The target is recombinase RecA from Capnocytophaga, possibly a single domain of it: MSFTTQQRKELTALKGIGDVFVTRLEQMGLDSVDKLAEASVDFILSAGAAITKSTCYKNSPQARKAAEEAIYWATEKLKKENVT

The starting antibody Fv, whose residues are marked VH or VL and numbered sequentially along each chain, is: VH: QVQLVESGGGVVRPGRSLRLSCAASGFDFDHYSMNWVRQAPGKGLEWVAYIFYSGEMTYYRDSVKGRFTISRDDSKNTLYLQMNSLRTEDTAVYYCAREEPLGNSNDVFTYIMDVWGLGTTVTVSS VL: DIVMTQSPLSLSVTPGEPASISCRSSQSLLFVRGLSYLDWYLQKPGHSPQLLIYLASNRASGVPDRFSGSGSGTEYTLKISRVEAEDVGVYYCMQDRRYPITFGQGTKLEIK

Predicted complex (target, then binder):
């Protein structure tokens, strides 16, 4: 499963989020709006560190901000009835 | 100092248009989602419209959908509400409000309206 | 739309006495991680609203501990353990579980 073209466009419009970050979300299994909304920042950072094989990633303020922005987007999407 | 200042209210006849502005200062406006909330004379609060900080998501209450348009110009630190086909029931004080994330130590976030303007009055009467 | 119903709509309270305001939603407000997306706002006379409680029970920064919120799902309560003169105004519950965001009718608190 993966984000739709429109969802991917919306995510990459967020500050600090590019296609690589969205691909990482999909690689860690956060590949839908409802899964992303339920994720923790610490999970995204830990799974991202495992995917990139970098402990520096886990401590990156930029990666933390990007994770927070993605979760925020997903939460607001789900408040609209019948959003996937 | 964080501040929101609404303007553009006035007295108009039904069927006419107004554009409200909300000037933001003292914070990075392009990082914040925004709301319009209104309050009819002697009545309670009524949410009107929302715009996500990226501008990609907008939501409206049903009674204004198709007549009102929320927009933002981040280069001017300004939120807008274009109000077309105004009706007497749109008479209210209109507030803009900034949405701020609140989290706890367990990465649980909610999003609340932490900063409100003083409002601008719209009166629609024949 | 989620309808928010407050009770009572008006309170007159002697300073130092407790006050209690209830709020009922027409649908469950449980959302992300099982938390209730219900907030309480106070609008003092001549002012715009200010946040008191978020996620049903969490006090906002600077809110005195005499304010407390409780409840889950569809039923919520705001309590003031000892009312002070500065507490006058209209109290609103608000849900942000689902758009459109909706408020209760408001509860006007006055000093006797």
């Amino acid at each position: 499963m993966s984000f739709t073209t429109q969802q991917r466009k919306e995510l990459t419009a967020l500050k600090g989020i590019g296609d690589v970050f969205v691909t990482r979300l999909e690689q860690m299994g956060l590949d839908s709006v409802d899964k992303l909304a339920e994720a923790s920042v610490d999970f995204i950072l830990s799974a991202g560190a495992a995917i990139t094989k970098s402990t520096c990633y886990k401590n990156s303020p930029q990666a933390r901000k990007a994770a927070e922005e993605a979760i925020y987007w997903a939460t607001e999407k789900l408040k609209k009835e019948n959003v996937t | 100092q964080v501040q929101l200042v609404e303007s553009g209210g006035g007295v108009v006849r039904p069927g006419r248009s107004l554009r409200l502005s909300c000037a933001a200062s003292g914070f990075d406006f392009d990082h914040y989602s925004m709301n319009w909330v209104r309050q009819a004379p002697g009545k309670g609060l009524e949410w009107v419209a929302y715009i996500f900080y990226s501008g990609e998501m907008t939501y409206y209450r049903d009674s204004v959908k198709g007549r009102f348009t929320i927009s933002r110009d981040d280069s001017k630190n300004t939120l807008y509400l274009q109000m077309n086909s105004l009706r007497t029931e749109d008479t209210a004080v209109y507030y803009c409000a900034r949405e701020e994330p609140l989290g706890n130590s367990n990465d649980v976030f909610t999003y609340i309206m932490d900063v409100w303007g003083l409002g601008t009055t719209v009166t629609v009467s024949s | 739309d989620i309808v928010m119903t407050q009770s009572p709509l008006s309170l007159s309270v002697t300073p130092g006495e407790p006050a209690s305001i209830s709020c009922r939603s027409s649908q469950s407000l449980l959302f992300v991680r099982g938390l209730s997306y219900l907030d309480w706002y106070l609008q003092k006379p001549g002012h715009s609203p200010q946040l008191l409680i978020y996620l049903a029970s969490n006090r906002a920064s600077g809110v005195p501990d005499r304010f407390s919120g409780s409840g889950s799902g569809t039923e919520y309560t705001l309590k003031i353990s000892r009312v002070e003169a500065e507490d006058v105004g209209v109290y609103y519950c608000m849900q942000d579980r689902r758009y459109p965001i909706t408020f209760g009718q408001g509860t006007k608190l006055e000093i006797k």

All structures and effects on binding described here are computational predictions, not laboratory measurements.

The first variant combines VH Ser33→Phe in CDR-H1 with VH Glu99→Thr in CDR-H3. Both original residues hydrogen-bond to target Tyr72, and the glutamate also lies near the like charge of target Glu76. The variant scores far below the starting design. The phenylalanine rests against Tyr72 and the threonine makes no lasting contact. Losing the hydrogen bonds may be responsible, but the substitutions cannot be judged separately.

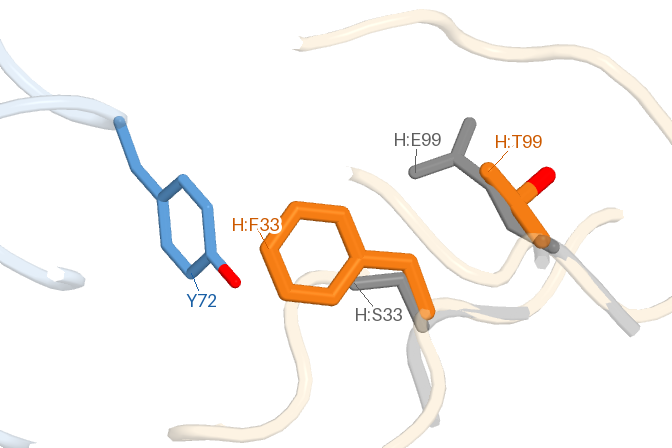
VH Ser33→Phe and VH Glu99→Thr beside target Tyr72, with the old binder laid onto the new pose, old side chains in gray, new ones in orange and the target in blue. These views use one predicted model apiece and draw its polar contacts as dashes; the text follows the consensus of the predictions, so the two can differ.

VH Glu56→Ser changes a CDR-H2 residue that sits close to target Glu10. This variant scores far above the starting design and becomes the working design. The serine settles against Glu10, and the likely benefit is relief of the repulsion between neighboring carboxylates.

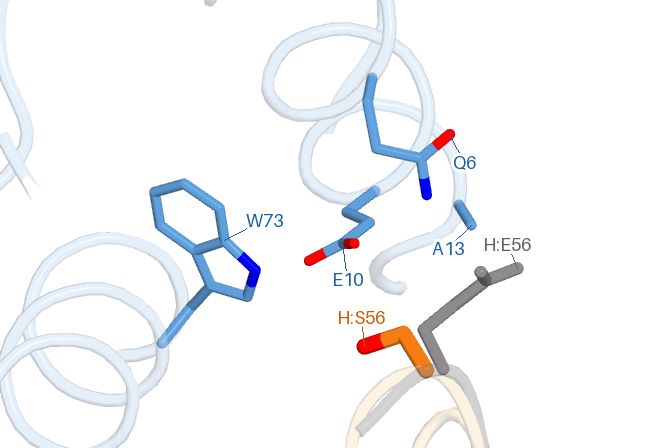
VH Glu56→Ser with target Gln6, Glu10, Ala13 and Trp73.

Next, VH Glu99→Asp shortens the side chain bonded to target Tyr72, while VL Val32→His replaces a CDR-L1 residue that grazes target Ala37, Glu38 and Thr75. The pair scores far below the working design. The histidine hydrogen-bonds to Thr75 and the Ala37 backbone, but the aspartate hardly reaches Tyr72. Because its charge is unchanged, lost reach is a plausible cause, although the histidine may contribute.

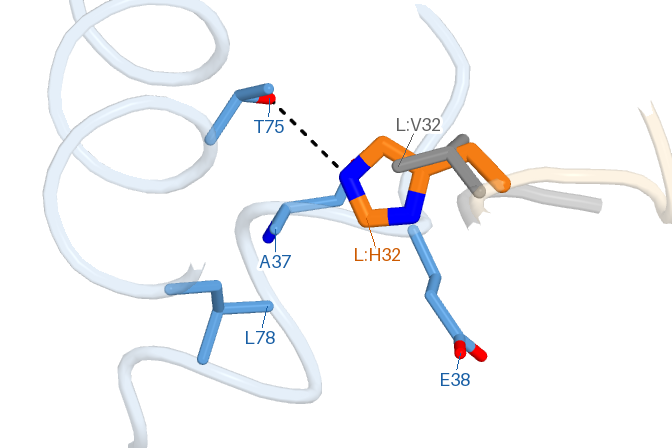
VL Val32→His with target Ala37, Glu38, Thr75 and Leu78.

VL Phe31→Gln replaces a CDR-L1 ring lying against target Thr75, Leu78 and Lys79. The result scores below the working design. Glutamine finds no stable partner, suggesting that this helical patch prefers a broad nonpolar surface to a flexible amide.

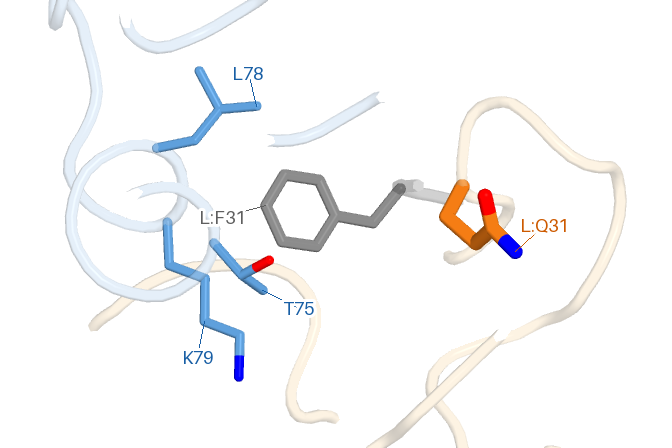
VL Phe31→Gln with target Thr75, Leu78 and Lys79.

VH Phe52→Arg and VH Tyr111→Lys exchange aromatic rings for positive charges. The CDR-H2 phenylalanine touches target Tyr72, Trp73 and Glu76, and the CDR-H3 tyrosine touches Tyr72 and Thr75. Together they score far below the working design. The arginine contacts target Leu14 and Tyr72 and forms a salt bridge with Glu69, while the lysine only brushes Tyr72. The new ion pair apparently cannot make up for the lost aromatic packing.

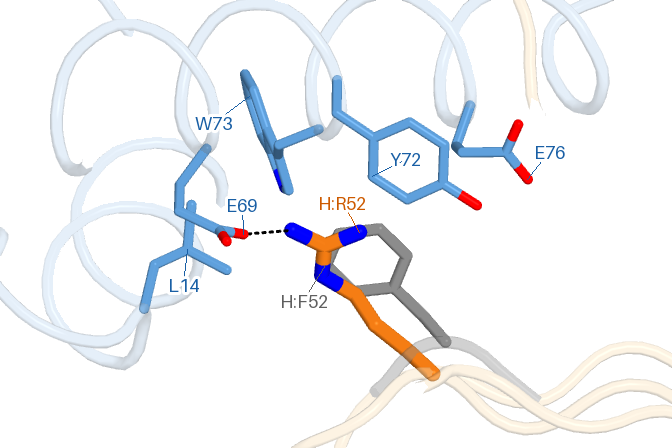
VH Phe52→Arg with target Leu14, Glu69, Tyr72, Trp73 and Glu76.

Another variant pairs VH Tyr50→Trp with VL Arg33→Lys. The CDR-H2 tyrosine lies against target Glu76, and the CDR-L1 arginine bonds to the backbone of target Glu38 and Ala39 and touches Ser40. It scores below the working design. Tryptophan keeps the Glu76 contact, and lysine bonds to the backbone of target Ala37 and Ala39. VH Phe52 and VH Met57 lose contact with Glu76, perhaps displaced by the larger ring, but neither substitution is isolated.

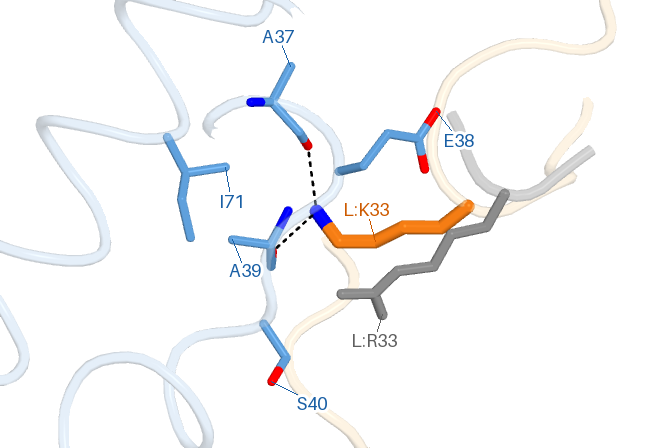
VL Arg33→Lys with target Ala37, Glu38, Ala39, Ser40 and Ile71.

VL Arg98→Gln removes a charge from CDR-L3, where the arginine has only marginal contact with target Lys79 and Glu81. The variant scores about level with the working design and is not kept. Glutamine likewise just skims Lys79, consistent with a peripheral position.

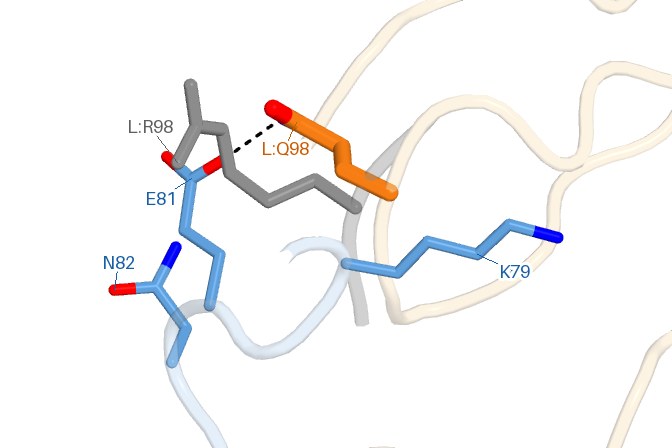
VL Arg98→Gln with target Lys79, Glu81 and Asn82.

VH Ser54→Thr in CDR-H2 comes together with VH Val108→Gln in CDR-H3. The serine grazes target Leu14, and the valine has no persistent contact. This combination scores above the working design, and both substitutions are carried forward with VH Ser56. Threonine meets target Ala13, and neighboring VH Tyr53 gains packing and a backbone hydrogen bond at target Lys15. The glutamine stays clear of the target. The added methyl group may seat CDR-H2 more snugly, although an indirect effect of the glutamine cannot be excluded.

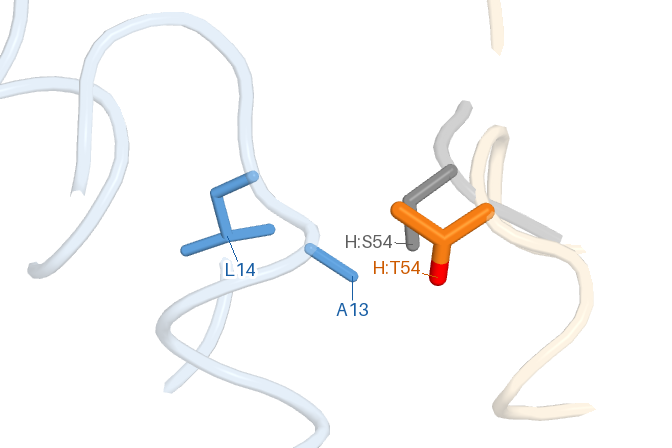
VH Ser54→Thr with target Ala13 and Leu14.

VL Phe31→Trp enlarges the ring that covers target Thr75, Leu78 and Lys79. It scores about the same as the updated working design, which stays in place. Tryptophan covers the same residues, so either aromatic ring seems to supply what glutamine could not.

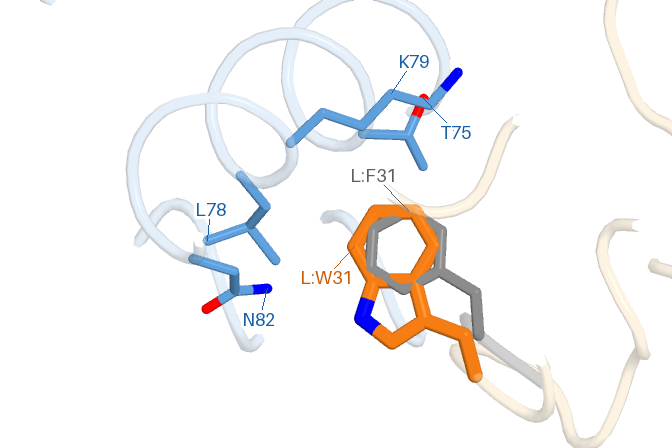
VL Phe31→Trp with target Thr75, Leu78, Lys79 and Asn82.

VL Tyr37→Phe removes the hydroxyl from a CDR-L1 residue resting on target Lys79. The variant scores on a par with the working design and is not adopted. The ring still meets Lys79 and also touches Thr75, which suggests that the hydroxyl adds little.

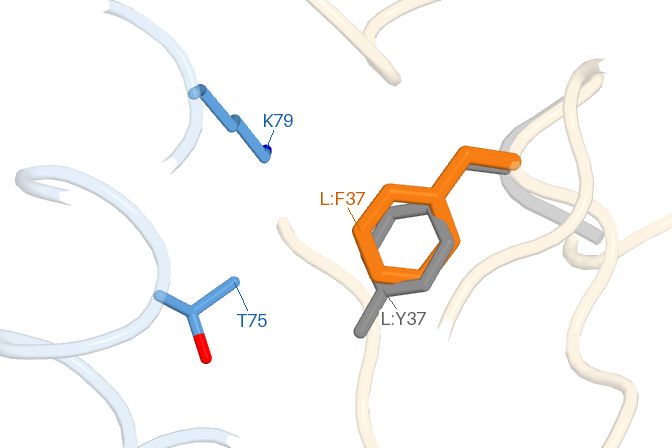
VL Tyr37→Phe with target Thr75 and Lys79.

In CDR-H3, VH Phe109→Pro replaces a ring in contact with target Val41, Glu68 and Ile71. The score is essentially unchanged, and the working design keeps its phenylalanine. Proline retains Glu68 and Ile71, while VH Asp107 gains a hydrogen bond to the backbone of target Asp42, possibly offsetting the loss at Val41.

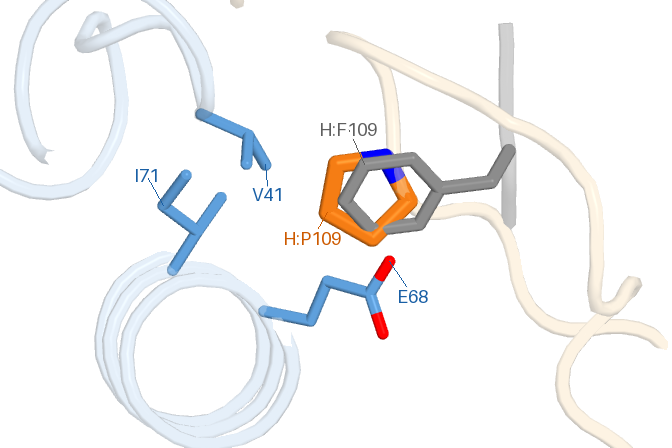
VH Phe109→Pro with target Val41, Glu68 and Ile71.

VH Phe109→Leu revisits that contact with Val41, Glu68 and Ile71, alongside VH Ser33→Asn at the serine bonded to target Tyr72. The pair scores level with the working design and is set aside. Leucine touches Glu68, Ile71 and Tyr72, while asparagine has no regular contact. VH Pro101 and the VH Leu102 backbone now engage Tyr72, which may compensate as VH Phe52 and VH Tyr53 lose it.

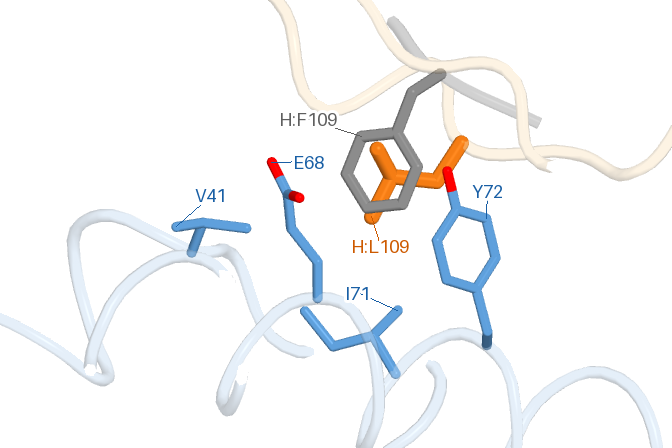
VH Phe109→Leu with target Val41, Glu68, Ile71 and Tyr72.

VL Val32→Arg puts a long, charged side chain where valine now lies against target Ala37 and Glu38. It scores neither clearly above nor below the working design and is not retained. Arginine bonds to the backbone of target Ala37 and Ala39 and reaches Ile71 and Thr75. Adjacent VL Arg33 gives up its own bond to Ala37, so the loop may largely be redistributing its contacts.

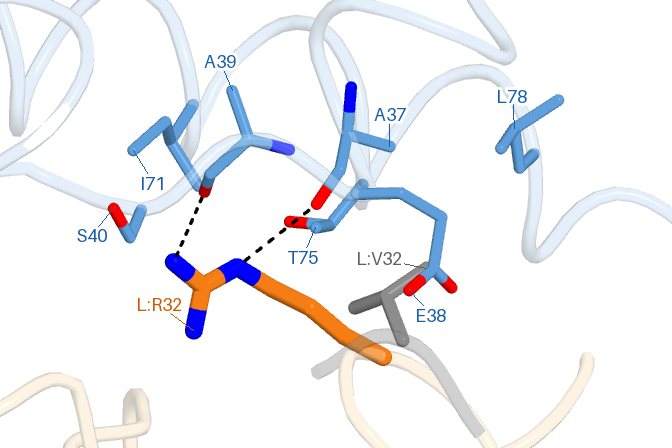
VL Val32→Arg with target Ala37, Glu38, Ala39, Ile71 and Thr75.

VH Tyr59→Arg alters a CDR-H2 residue that bonds to the backbone of target Glu76 and leans on Lys80. The variant scores below the working design. Arginine preserves both interactions, so its contacts do not explain the drop. A positive charge beside Lys80 or greater flexibility could play a part.

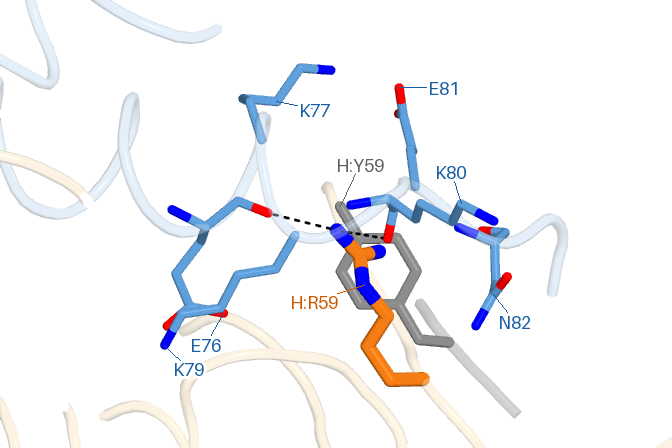
VH Tyr59→Arg with target Glu76, Lys77, Lys79 and Lys80.

VH Phe52→Thr acts alone on the ring that now contacts target Leu14, Tyr72, Trp73 and Glu76. It scores far below the working design. Threonine holds no stable contact, VH Ser33 and VH Tyr53 lose their interactions with Tyr72, and VH Ser56 leaves target Glu10. The ring probably both fills this site and positions its neighbors.

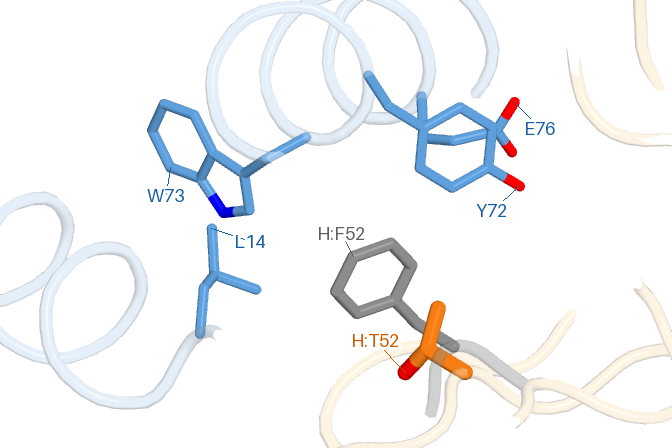
VH Phe52→Thr with target Leu14, Tyr72, Trp73 and Glu76.

VH Phe52→Tyr adds a hydroxyl to the same ring, and the accompanying VH Tyr111→Leu replaces a side chain lying against target Tyr72. This variant scores below the working design. The new tyrosine keeps target Leu14, Trp73 and Glu76 but not Tyr72, while the leucine touches Tyr72 and Glu76. Retaining a ring at VH position 52 may explain why the drop is smaller than with arginine or threonine, though either substitution could cause the loss.

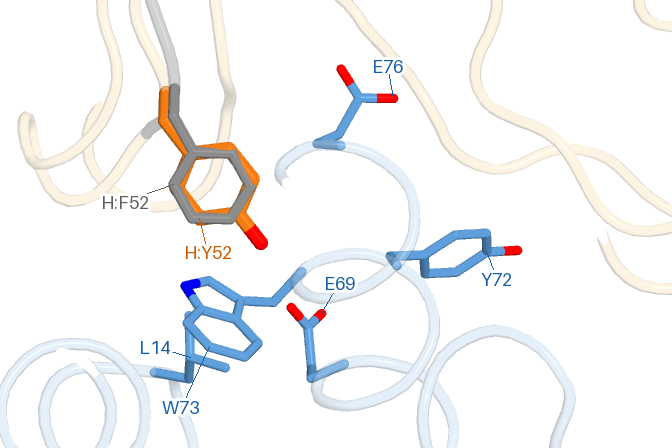
VH Phe52→Tyr with target Leu14, Glu69, Tyr72, Trp73 and Glu76.

VH Met57→Trp is combined with VH Glu99→Arg. The CDR-H2 methionine touches target Glu76 and Lys77, and the glutamate bonds to Tyr72 while lying near Glu76. The result scores far below the working design. Tryptophan adds contact with target Trp73, but arginine loses the Tyr72 bond and sits near the positive charge of target Lys79. The charge reversal is the likelier cause, although it is not tested alone.

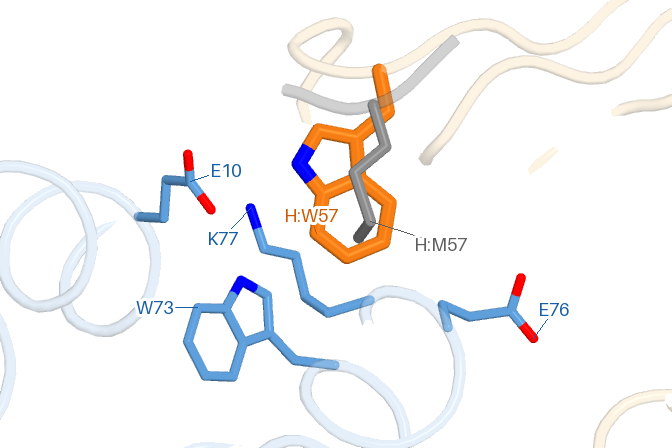
VH Met57→Trp with target Glu10, Trp73, Glu76 and Lys77.

The best design overall carries VH Ser54→Thr, VH Glu56→Ser and VH Val108→Gln. It scores far above the starting design, and its interface is predicted with confidence.

Its sequence is: VH: QVQLVESGGGVVRPGRSLRLSCAASGFDFDHYSMNWVRQAPGKGLEWVAYIFYTGSMTYYRDSVKGRFTISRDDSKNTLYLQMNSLRTEDTAVYYCAREEPLGNSNDQFTYIMDVWGLGTTVTVSS VL: DIVMTQSPLSLSVTPGEPASISCRSSQSLLFVRGLSYLDWYLQKPGHSPQLLIYLASNRASGVPDRFSGSGSGTEYTLKISRVEAEDVGVYYCMQDRRYPITFGQGTKLEIK

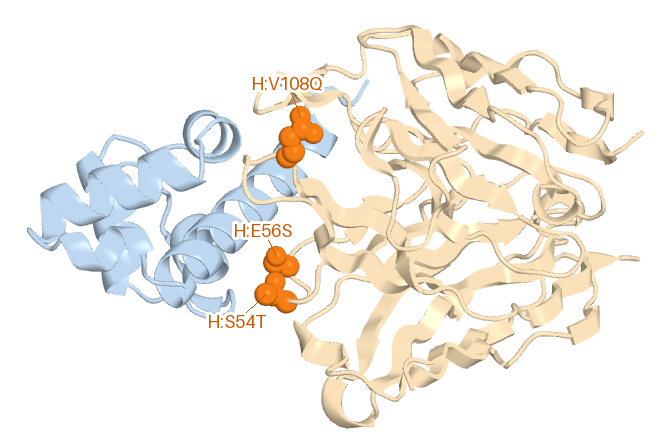
The final complex, with the target in pale blue, the binder in pale orange and the side chains that differ from the start as orange spheres.

The predictions favor a binder that covers the target helix from Glu68 to Lys80 with aromatic side chains, especially around Tyr72. Phenylalanine is preferred at VH position 52, an aromatic ring at VL position 31, and tyrosine over arginine at VH position 59. VH Glu99 appears worth keeping for its hydrogen bond to Tyr72: every variant that replaces it loses that bond and scores far lower, although each includes a second substitution. VH Tyr53 at target Glu69, VL Asp96 at Lys79 and VL Tyr99 at Glu76 supply polar contacts in both the starting and final models, but their importance is untested.

The clearest predicted gain comes from a small, neutral residue at VH position 56, opposite target Glu10, and threonine at VH position 54 may help beside Ala13. VH position 109 and VL positions 32, 37 and 98 tolerate some change without benefit. The predictions argue against placing an acid next to Glu10, bringing positive charge toward Lys79 and Lys80 from VH positions 99 and 59, and trading the central aromatic rings for small, polar or charged side chains, even when a new salt bridge forms.